Scientist: The target is a CoA-binding domain-containing protein from Bacteroidota, possibly one domain of a longer chain.
Target: MSKKTLVLGASLKAERYSNIVIHRLRKYNVETVAIGLRPGTIDDVAIDTDLVPYEDVDTVTLYLNPQRQEPYYEYILSLNPNRVIFNPGTENPTFYKKLQNDGVEVEVACTLVMLGTKQY
The starting binder is an antibody Fv, with VH and VL each numbered straight along the chain as shown: VH: EVQLVESGGGLVQPGGSLRLSCAASGFTFSNYVIHWVRQAPGKGLEWVAYIKVRAGRTSYADSVKGRFTISADTSKNTAYLQMNSLRAEDTAVYYCARLDRPVYRPGGVLSAKYLAYWGQGTLVTVSS VL: DIQMTQSPSSLSASVGDRVTITCRASQSIDNYLAWYQQKPGKAPKLLIYSASTLQSGVPSRFSGSRSGTDFTLTISSLQPEDFATYYCQQYENLRVTFGQGTKVEIK

The predicted pose of the binder on its target:
């Protein structure tokens, strides 16, 4: 089953987890789209700076703190994903409730660990 | 053109079962949430269930939970409502409905969980 | 689940009258409120979404407004084709709920 993934909070800085995760997703042949503050390319993935209405997104993985998540609540719900992953430092119980009310799976976990342990 | 066509309604005795179908066309079925809404004769609209077609995730109104099962078959672009242990109060016209597309605007994305597209309904009568 | 209390349950009016229908939500739903018109034997038709935005093709005599958890549908000058039943619906989440309906009848 396709796990097409949006990385929200992507960074061009190679040391950032949101950069490393894009490389890792592509290593595992996961279809990947990315949104971040600065345009650029990581592996074969372009970073969009606008709210693109991507189709068929299965998973949204968050690399934004809770305060920065607020403008994206409706956008993320509009993508109708199967799950949203809250990486360390992104935990947001208010958003968990909104997601769960719309039948979206909430996973509080490190995306890199999930990929490395075949739990993705 | 978005179309939803319900079928499978009819007369059934209390305790019986019936399966309704909602044939969809004019949109990518797997990308949407499909709802069932019912209306008893002379009464108001009552939400029954939804299915997120891609994920297969479902939710039910308390009045039908445990008796009704919503499902979808993407190869046929069709949603189903399996109704078991039917009661007289389940007598209603059953509609399937689909959400509108989200609205993208400068201030952000507007939620569109209102039911923009409706079928014409199929009547279920539960009577001895 | 969020309850919608709609009033009145029915009203009688003449062509040209101003008609006001209200809904109250049991909790905050922001602007996530829709209004529907339904004629006998037909499926509901969307009139208004986001509390006050008219759906394409809906006459401008229809308007919607919000004050906190109170929502109002107004028909500024009732026309013969407006005799119908009207429903509000919250869509704050996918478990949508409807008001009880308001039947608008010819006086």
């Amino acid at each position: 089953m396709s796990k097409k993934t949006l990385v929200l909070g992507a960074s061009l800085k190679a040391e950032r987890y949101s950069n490393i995760v894009i490389h890792r997703l592509r290593k595992y042949n996961v279809e990947t789209v990315a949104i971040g503050l600065r345009p650029g390319t990581i592996d074969d993935v372009a970073i969009d700076t606008d709210l693109v209405p991507y189709e068929d997104v299965d998973t949204v993985t968050l690399y934004l703190n809770p305060q920065r998540q607020e403008p994206y609540y409706e956008y993320i719900l509009s993508l109708n994903p199967n799950r949203v992953i809250f990486n360390p430092g992104t935990e947001n119980p208010t958003f968990y409730k909104k997601l769960q009310n719309d039948g979206v799976e909430v996973e509080v976990a490190c995306t890199l660990v999930m990929l490395g342990t075949k739990q993705y | 053109e978005v179309q939803l066509v319900e079928s499978g309604g009819g007369l059934v005795q209390p305790g019986g079962s019936l399966r309704l179908s909602c044939a969809a066309s004019g949109f990518t079925f797997s990308n949407y949430v499909i709802h069932w809404v019912r209306q008893a004769p002379g009464k108001g609209l009552e939400w029954v269930a939804y299915i997120k077609v891609r994920a297969g995730r479902t939710s039910y109104a308390d009045s039908v939970k445990g008796r009704f099962t919503i499902s979808a078959d993407t190869s046929k672009n069709t949603a189903y409502l399996q109704m078991n242990s039917l009661r007289a109060e389940d007598t209603a016209v059953y509609y399937c409905a689909r959400l509108d597309r989200p609205v993208y605007r400068p201030g952000g994305v507007l939620s569109a969980k209102y039911l923009a597209y409706w079928g014409q309904g199929t009547l279920v009568t539960v009577s001895s | 689940d969020i309850q919608m209390t709609q009033s009145p349950s029915s009203l009688s009016a003449s062509v040209g009258d101003r008609v006001t229908i209200t809904c109250r939500a049991s909790q905050s739903i922001d602007n996530y409120l829709a209004w529907y018109q339904q004629k006998p034997g037909k499926a509901p038709k969307l009139l208004i979404y986001s509390a006050s935005t008219l759906q394409s093709g809906v006459p401008s005599r229809f308007s919607g407004s919000r004050s906190g958890t109170d929502f109002t549908l107004t028909i500024s000058s009732l026309q013969p084709e407006d005799f119908a039943t009207y429903y509000c619906q919250q869509y704050e989440n996918l478990r949508v709920t409807f008001g009880q309906g308001t039947k608008v009848e010819i006086k």
Every structure here is a computer model, and every verdict on binding is a prediction scored from its modelled interface, not a measurement. For the first trial, the reference is this starting design. If the binder carried serine in place of VH Ala55 and histidine in place of VH Arg57, would its binding to the target get stronger?

Colleague: Yes, it is predicted to get stronger, and this pair becomes the new reference. Both positions are in CDR-H2. Ala55 packs against the target's Asn82, and Ser55 still does. Arg57 forms a salt bridge with the target's Glu105, whereas His57 packs on Gly103 instead. Losing a salt bridge doesn't explain a gain, and the two substitutions aren't separated here, so the cause stays open.

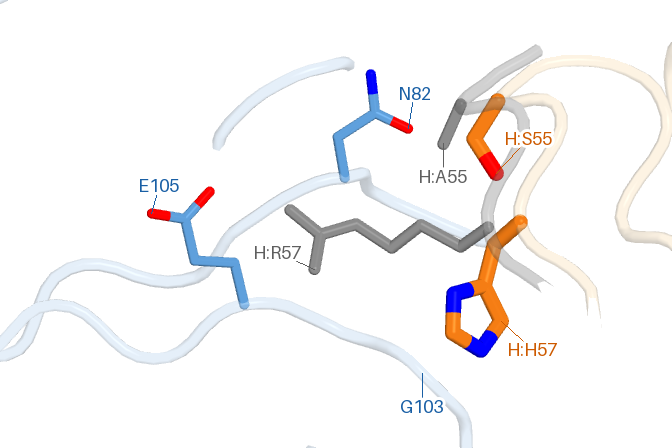
Close-up of serine in place of VH Ala55 and histidine in place of VH Arg57, near target residues Asn82, Gly103 and Glu105, with old side chains gray, new ones orange and the target's residues blue. The close-ups each come from a single predicted structure, whose polar contacts are dashed; the text counts only contacts that most of the models share.

Scientist: Next trial: any binding benefit from arginine in place of VH Lys52 together with valine in place of VH Tyr104?

Colleague: None. It's a large predicted liability, so the reference stays. In the reference, Lys52 in CDR-H2 hydrogen-bonds to the target's Asn80 and to the backbone of Asp102. Tyr104 in CDR-H3 packs on Pro53 and Tyr75 and hydrogen-bonds to Ser78. With both replaced, the model no longer settles on a trustworthy way to dock. Valine has neither an aromatic ring nor a hydroxyl, which may be part of it, but the trial can't divide the blame.

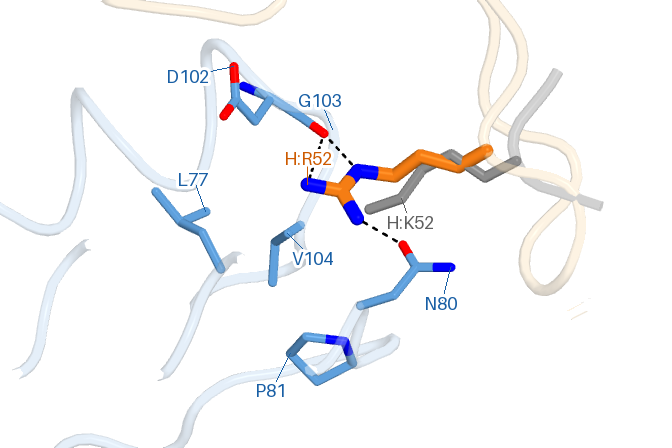
Close-up of arginine in place of VH Lys52, with target residues Asn80, Asp102 and Gly103 among those drawn.

Scientist: For the report, in brief: what is the expected effect on binding of tyrosine in place of VH Val109?

Colleague: Expected to diminish it, and the reference is kept. Val109, in CDR-H3, packs on the target's Glu74 and Tyr75. Tyr109 packs on Leu51 and Tyr75 and hydrogen-bonds to the backbone of Leu51. Meanwhile VH Tyr104 loses Pro53, Tyr75 and its hydrogen bond to Ser78, gaining only Leu51, while VL Tyr32 picks up packing on Glu74. My inference is that the bulkier ring crowds Tyr104 out of its place.

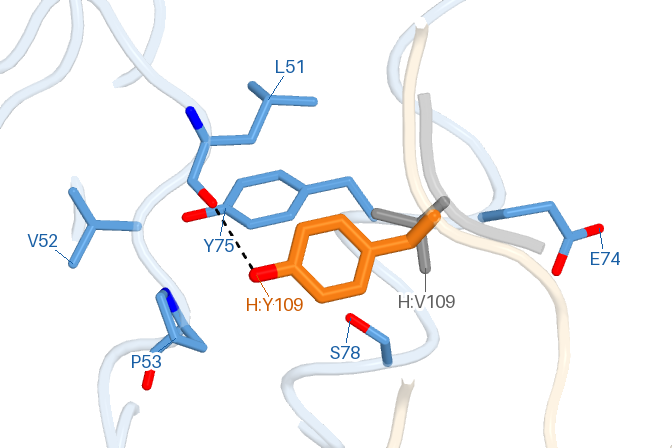
Close-up of tyrosine in place of VH Val109, with target residues Leu51, Glu74, Tyr75 and Ser78 among those drawn.

Scientist: Up, down, or flat: predicted binding after phenylalanine in place of VH Tyr104?

Colleague: Flat, by prediction, so it isn't carried forward. Phe104 gives up the hydrogen bond to the target's Ser78 but keeps packing on Pro53 and Tyr75, and adds Leu51. Nearby, VH Arg54 trades its salt bridge with Asp56 for a hydrogen bond to the backbone of Val57. The ring's packing probably makes up for the missing hydroxyl.

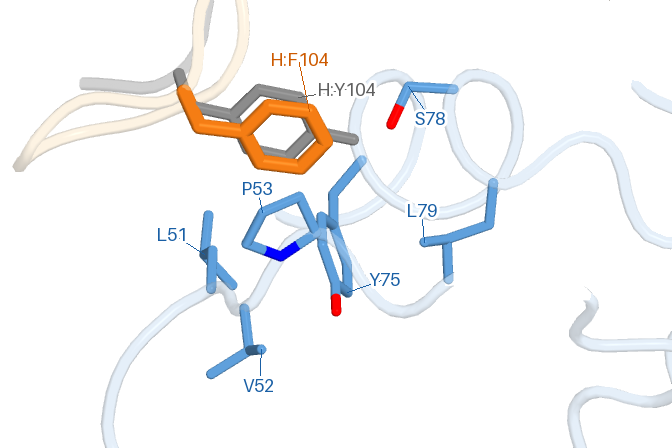
Close-up of phenylalanine in place of VH Tyr104, with target residues Leu51, Pro53, Tyr75 and Ser78 among those drawn.

Scientist: If the binder carried aspartate in place of VH Pro102 and glutamine in place of VH Ser111, would it bind the target more strongly?

Colleague: No, the prediction is that it would weaken greatly, and the reference stands. Both residues are in CDR-H3. Pro102 packs on the target's Ser78, and Ser111 only grazes Glu74. With the pair in place, no reliable docking emerges. Swapping a nonpolar proline for a charged aspartate may cost the most, though nothing here isolates it.

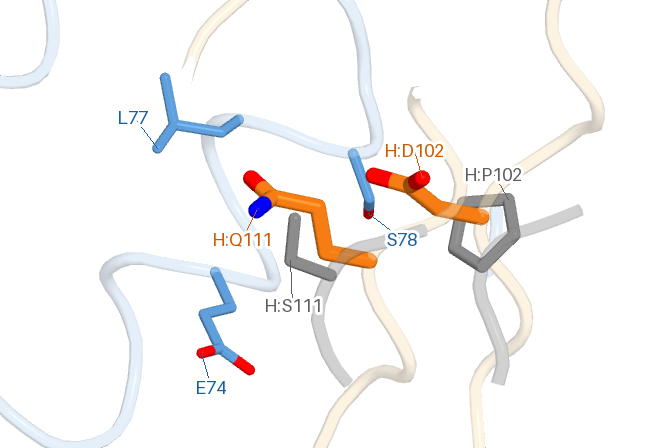
Close-up of aspartate in place of VH Pro102 and glutamine in place of VH Ser111, with target residues Glu74, Leu77 and Ser78 drawn.

Scientist: Any binding benefit from lysine in place of VH Tyr50 with aspartate in place of VH Gly108?

Colleague: No benefit; a severe liability is predicted, and the reference is unchanged. Tyr50, in CDR-H2, lightly touches the target's Asn101, Asp102 and Gly103. Gly108, in CDR-H3, lightly touches Leu51. The modelled complex loses its definite arrangement with both changed. Lysine lacks tyrosine's aromatic ring, and aspartate brings bulk and charge where glycine had none; either could matter.

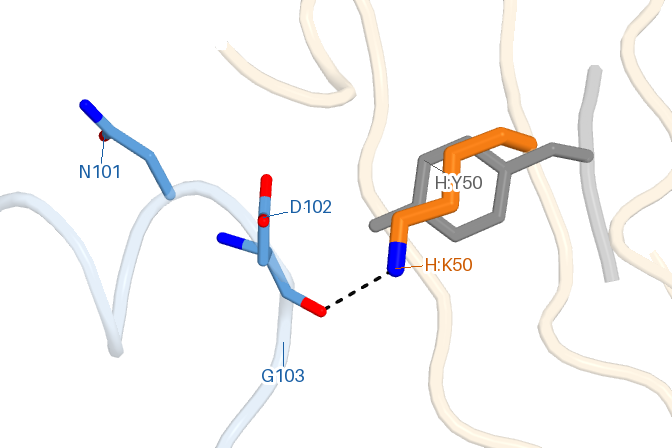
Close-up of lysine in place of VH Tyr50, with target residues Asn101, Asp102 and Gly103 drawn.

Scientist: A short answer for the report, please: what is the expected effect of threonine in place of VH Pro106?

Colleague: Expected to enhance binding, and it becomes the reference. Pro106, in CDR-H3, has no steady contact with the target, and Thr106 only brushes Glu55. The larger change is a shift in how the whole binder sits. VH Tyr50 now hydrogen-bonds to the backbones of Asn101 and Gly103, and the backbone of VH Val103 bonds to Asn80. In exchange, Arg54 loses Asp56, Pro102 loses Ser78 and Tyr104 loses Pro53. The new hydrogen bonds plausibly repay that packing.

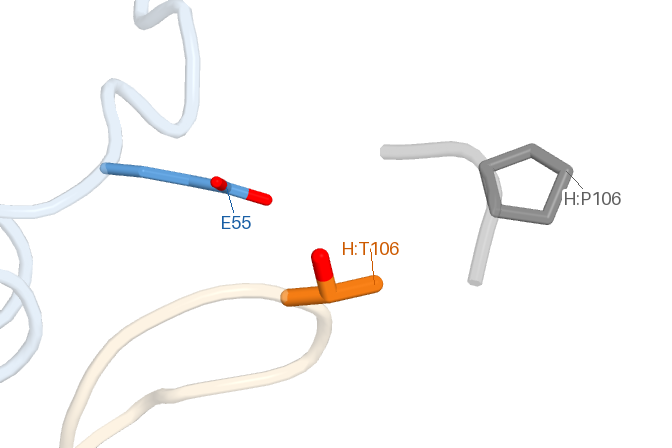
Close-up of threonine in place of VH Pro106, with the old binder laid onto the new pose and target residue Glu55 drawn.

Scientist: Up, down, or flat: predicted binding after tryptophan in place of VH Thr106 and tyrosine in place of VH Leu110?

Colleague: Down, and steeply, by prediction; the reference stays. Trp106 does pack on the target's Pro53. But Leu110, also in CDR-H3, shares a backbone-to-backbone hydrogen bond with Ser78 and packs on Ser78, Asn80 and Asp102, while Tyr110 packs only on Leu77. The pose shifts again, costing Arg105's backbone bond to Asp56 and Val109's packing on Ser78. Two bulky rings may be too much for this loop, but their effects aren't separated.

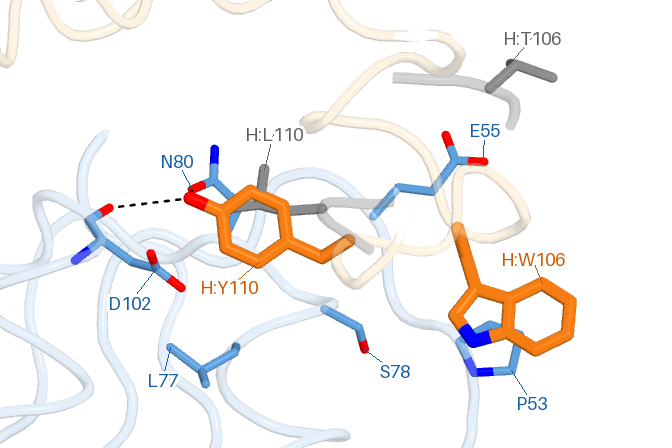
Close-up of tryptophan in place of VH Thr106 and tyrosine in place of VH Leu110, with target residues Pro53, Leu77, Ser78 and Asn80 among those drawn.

Scientist: If the binder carried arginine in place of VH His57, the residue the starting design had there, would binding get stronger?

Colleague: Yes, a stronger binder is predicted, and this is the new reference. His57 packs on the target's Gly103; Arg57 restores the salt bridge with Glu105. Opposite charges offer a likely reason, and this time the substitution stands alone.

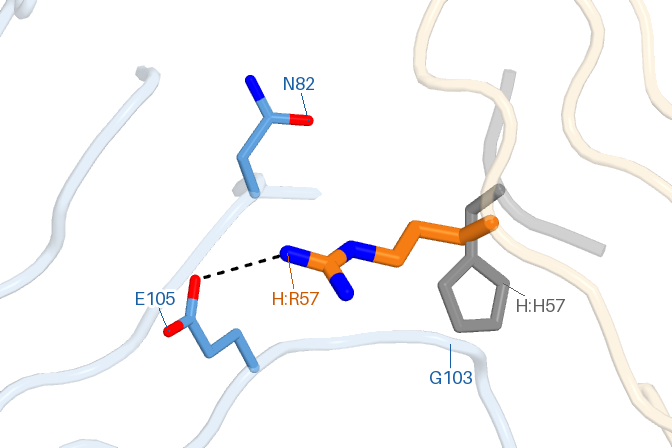
Close-up of arginine in place of VH His57, with target residues Asn82, Gly103 and Glu105 drawn.

Scientist: Any binding benefit from lysine in place of VH Pro102 alongside phenylalanine in place of VH Tyr104?

Colleague: None. A large liability is predicted, and the reference holds. In the present pose Pro102 has no steady target contact, and Tyr104 only skims Asp56, Asn80 and Asn82. Those contacts don't explain so heavy a loss of a dependable pose. Phe104 alone was neutral earlier, which casts suspicion on Lys102, but that was in a different pose.

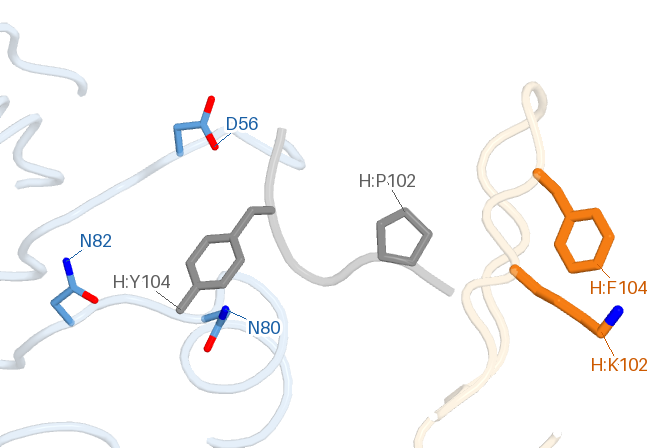
Close-up of lysine in place of VH Pro102 and phenylalanine in place of VH Tyr104, with the variant laid onto the earlier design's pose and target residues Asp56, Asn80 and Asn82 drawn.

Scientist: Briefly, for the report: what is the expected effect of leucine in place of VH Arg57 plus histidine in place of VL Arg95?

Colleague: Expected to diminish binding, so the reference stays. Leu57 can't form the salt bridge with the target's Glu105 and merely grazes Asn82 and Gly103. In CDR-L3, His95 packs on Asn101 just as Arg95 does. The lost charge at position 57 is the likelier cause, though the pair was tried together.

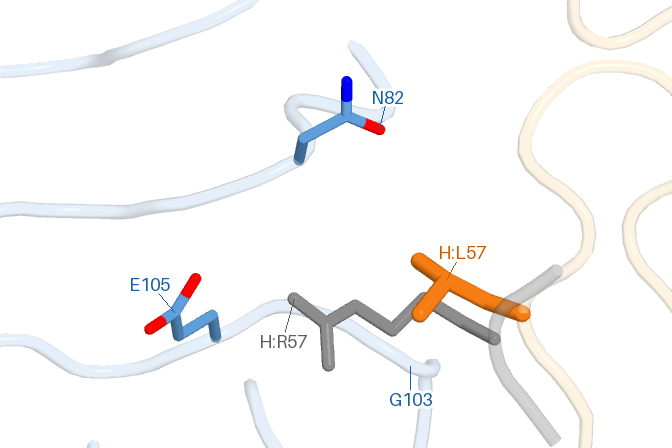
Close-up of leucine in place of VH Arg57, with target residues Asn82, Gly103 and Glu105 drawn.

Scientist: Up, down, or flat: predicted binding after isoleucine in place of VH Leu110?

Colleague: Down, by prediction, and the reference is kept. Ile110 packs on the target's Ser78 and Asn80, but the backbone-to-backbone hydrogen bond with Ser78 and the packing on Asp102 both go. Isoleucine is just as greasy as leucine, so its different shape is the probable culprit.

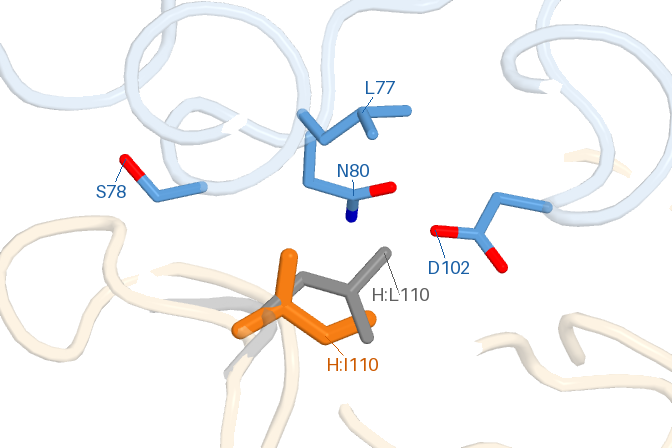
Close-up of isoleucine in place of VH Leu110, with target residues Leu77, Ser78, Asn80 and Asp102 drawn.

Scientist: If the binder carried arginine in place of VH Ser55 and valine in place of VH Leu110, would it hold the target more tightly?

Colleague: No, weaker binding is predicted, and the reference remains. Arg55 gains plenty: packing on the target's Met1 and Asn82 and a salt bridge with Asp58. VH Arg57 also gains a hydrogen bond to Asn82. Val110 keeps the backbone bond with Ser78 but loses Asn80 and Asp102. Valine's smaller side chain may explain that loss, though the trial can't say which substitution hurts.

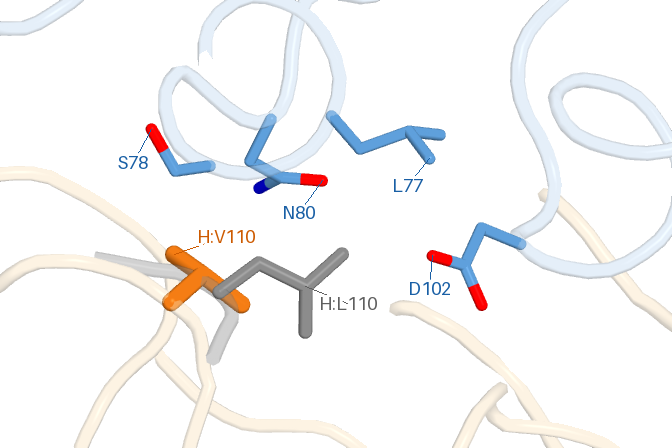
Close-up of valine in place of VH Leu110, with target residues Leu77, Ser78, Asn80 and Asp102 drawn.

Scientist: Any binding benefit from asparagine in place of VH Lys52?

Colleague: No, a severe liability is predicted, and the reference stands. Lys52 hydrogen-bonds to the target's Asn80 and to the backbones of Asp102 and Gly103, and packs on Gly103. With Asn52 the model can't place the binder with any assurance. Asparagine is shorter and uncharged, so it probably can't replace those contacts.

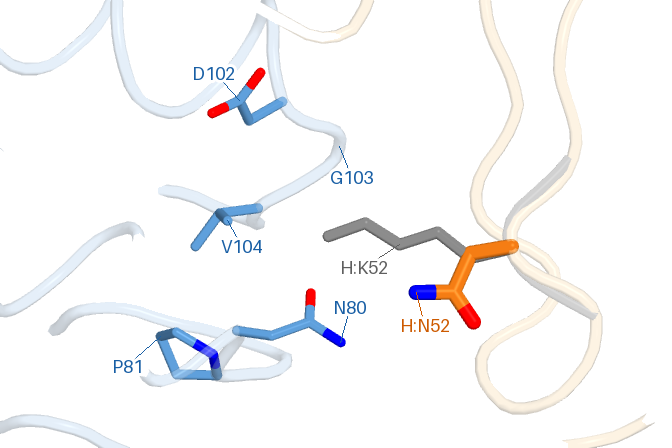
Close-up of asparagine in place of VH Lys52, with the variant laid onto the earlier design's pose and target residues Asn80, Asp102 and Gly103 among those drawn.

Scientist: In short, what is the expected effect of phenylalanine in place of VH Tyr50 with serine in place of VL Asn93?

Colleague: Expected to enhance binding, and the pair is carried forward. Phe50 loses the hydrogen bonds to the backbones of the target's Asn101 and Gly103, but packs on Asp102 and Gly103. In CDR-L3, Ser93 packs on Asn101 as Asn93 did. The ring's added packing may outweigh the lost bonds, though the two substitutions weren't split.

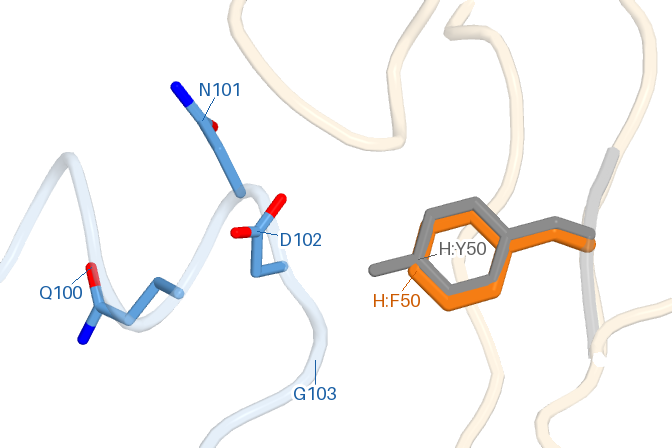
Close-up of phenylalanine in place of VH Tyr50, with target residues Asn101, Asp102 and Gly103 among those drawn.

Scientist: Which design is the overall best, then?

Colleague: That last one, predicted to bind far better than the start. It differs by Phe50, Ser55 and Thr106 in VH and Ser93 in VL.
Final design: VH: EVQLVESGGGLVQPGGSLRLSCAASGFTFSNYVIHWVRQAPGKGLEWVAFIKVRSGRTSYADSVKGRFTISADTSKNTAYLQMNSLRAEDTAVYYCARLDRPVYRTGGVLSAKYLAYWGQGTLVTVSS VL: DIQMTQSPSSLSASVGDRVTITCRASQSIDNYLAWYQQKPGKAPKLLIYSASTLQSGVPSRFSGSRSGTDFTLTISSLQPEDFATYYCQQYESLRVTFGQGTKVEIK

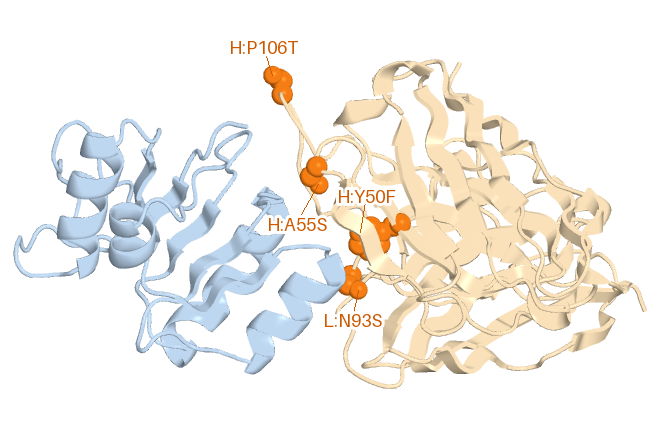
The whole final complex, with the target pale blue, the binder pale orange and the side chains that differ from the start shown as orange spheres.

Scientist: So what does this target want from a binder?

Colleague: The predictions favor these features. In CDR-H2, keep Lys52 for Asn80 and the backbone of Asp102: asparagine alone fails badly, and arginine failed in a pair. Keep a positive charge at 57 to meet Glu105; arginine beats histidine directly. At 50, an aromatic ring looks favorable, with phenylalanine gaining and lysine failing, each in a pair. Small serine suits 55, though its own share is unproven.

In CDR-H3, keep Leu110, which fits against Ser78, Asn80 and Asp102. Isoleucine alone is worse, and valine and tyrosine fared poorly in pairs. Avoid tyrosine at 109, and be wary of charge at 102, where aspartate and lysine both accompanied large losses. Threonine suits 106 better than proline. Elsewhere, VH Lys113 pairs with Asp102 and VL Glu92 with Lys98, while VL Leu94 packs on Asp102; none of these three was varied. One possible weak spot is VL Asp30, which sits near the like-charged Glu74.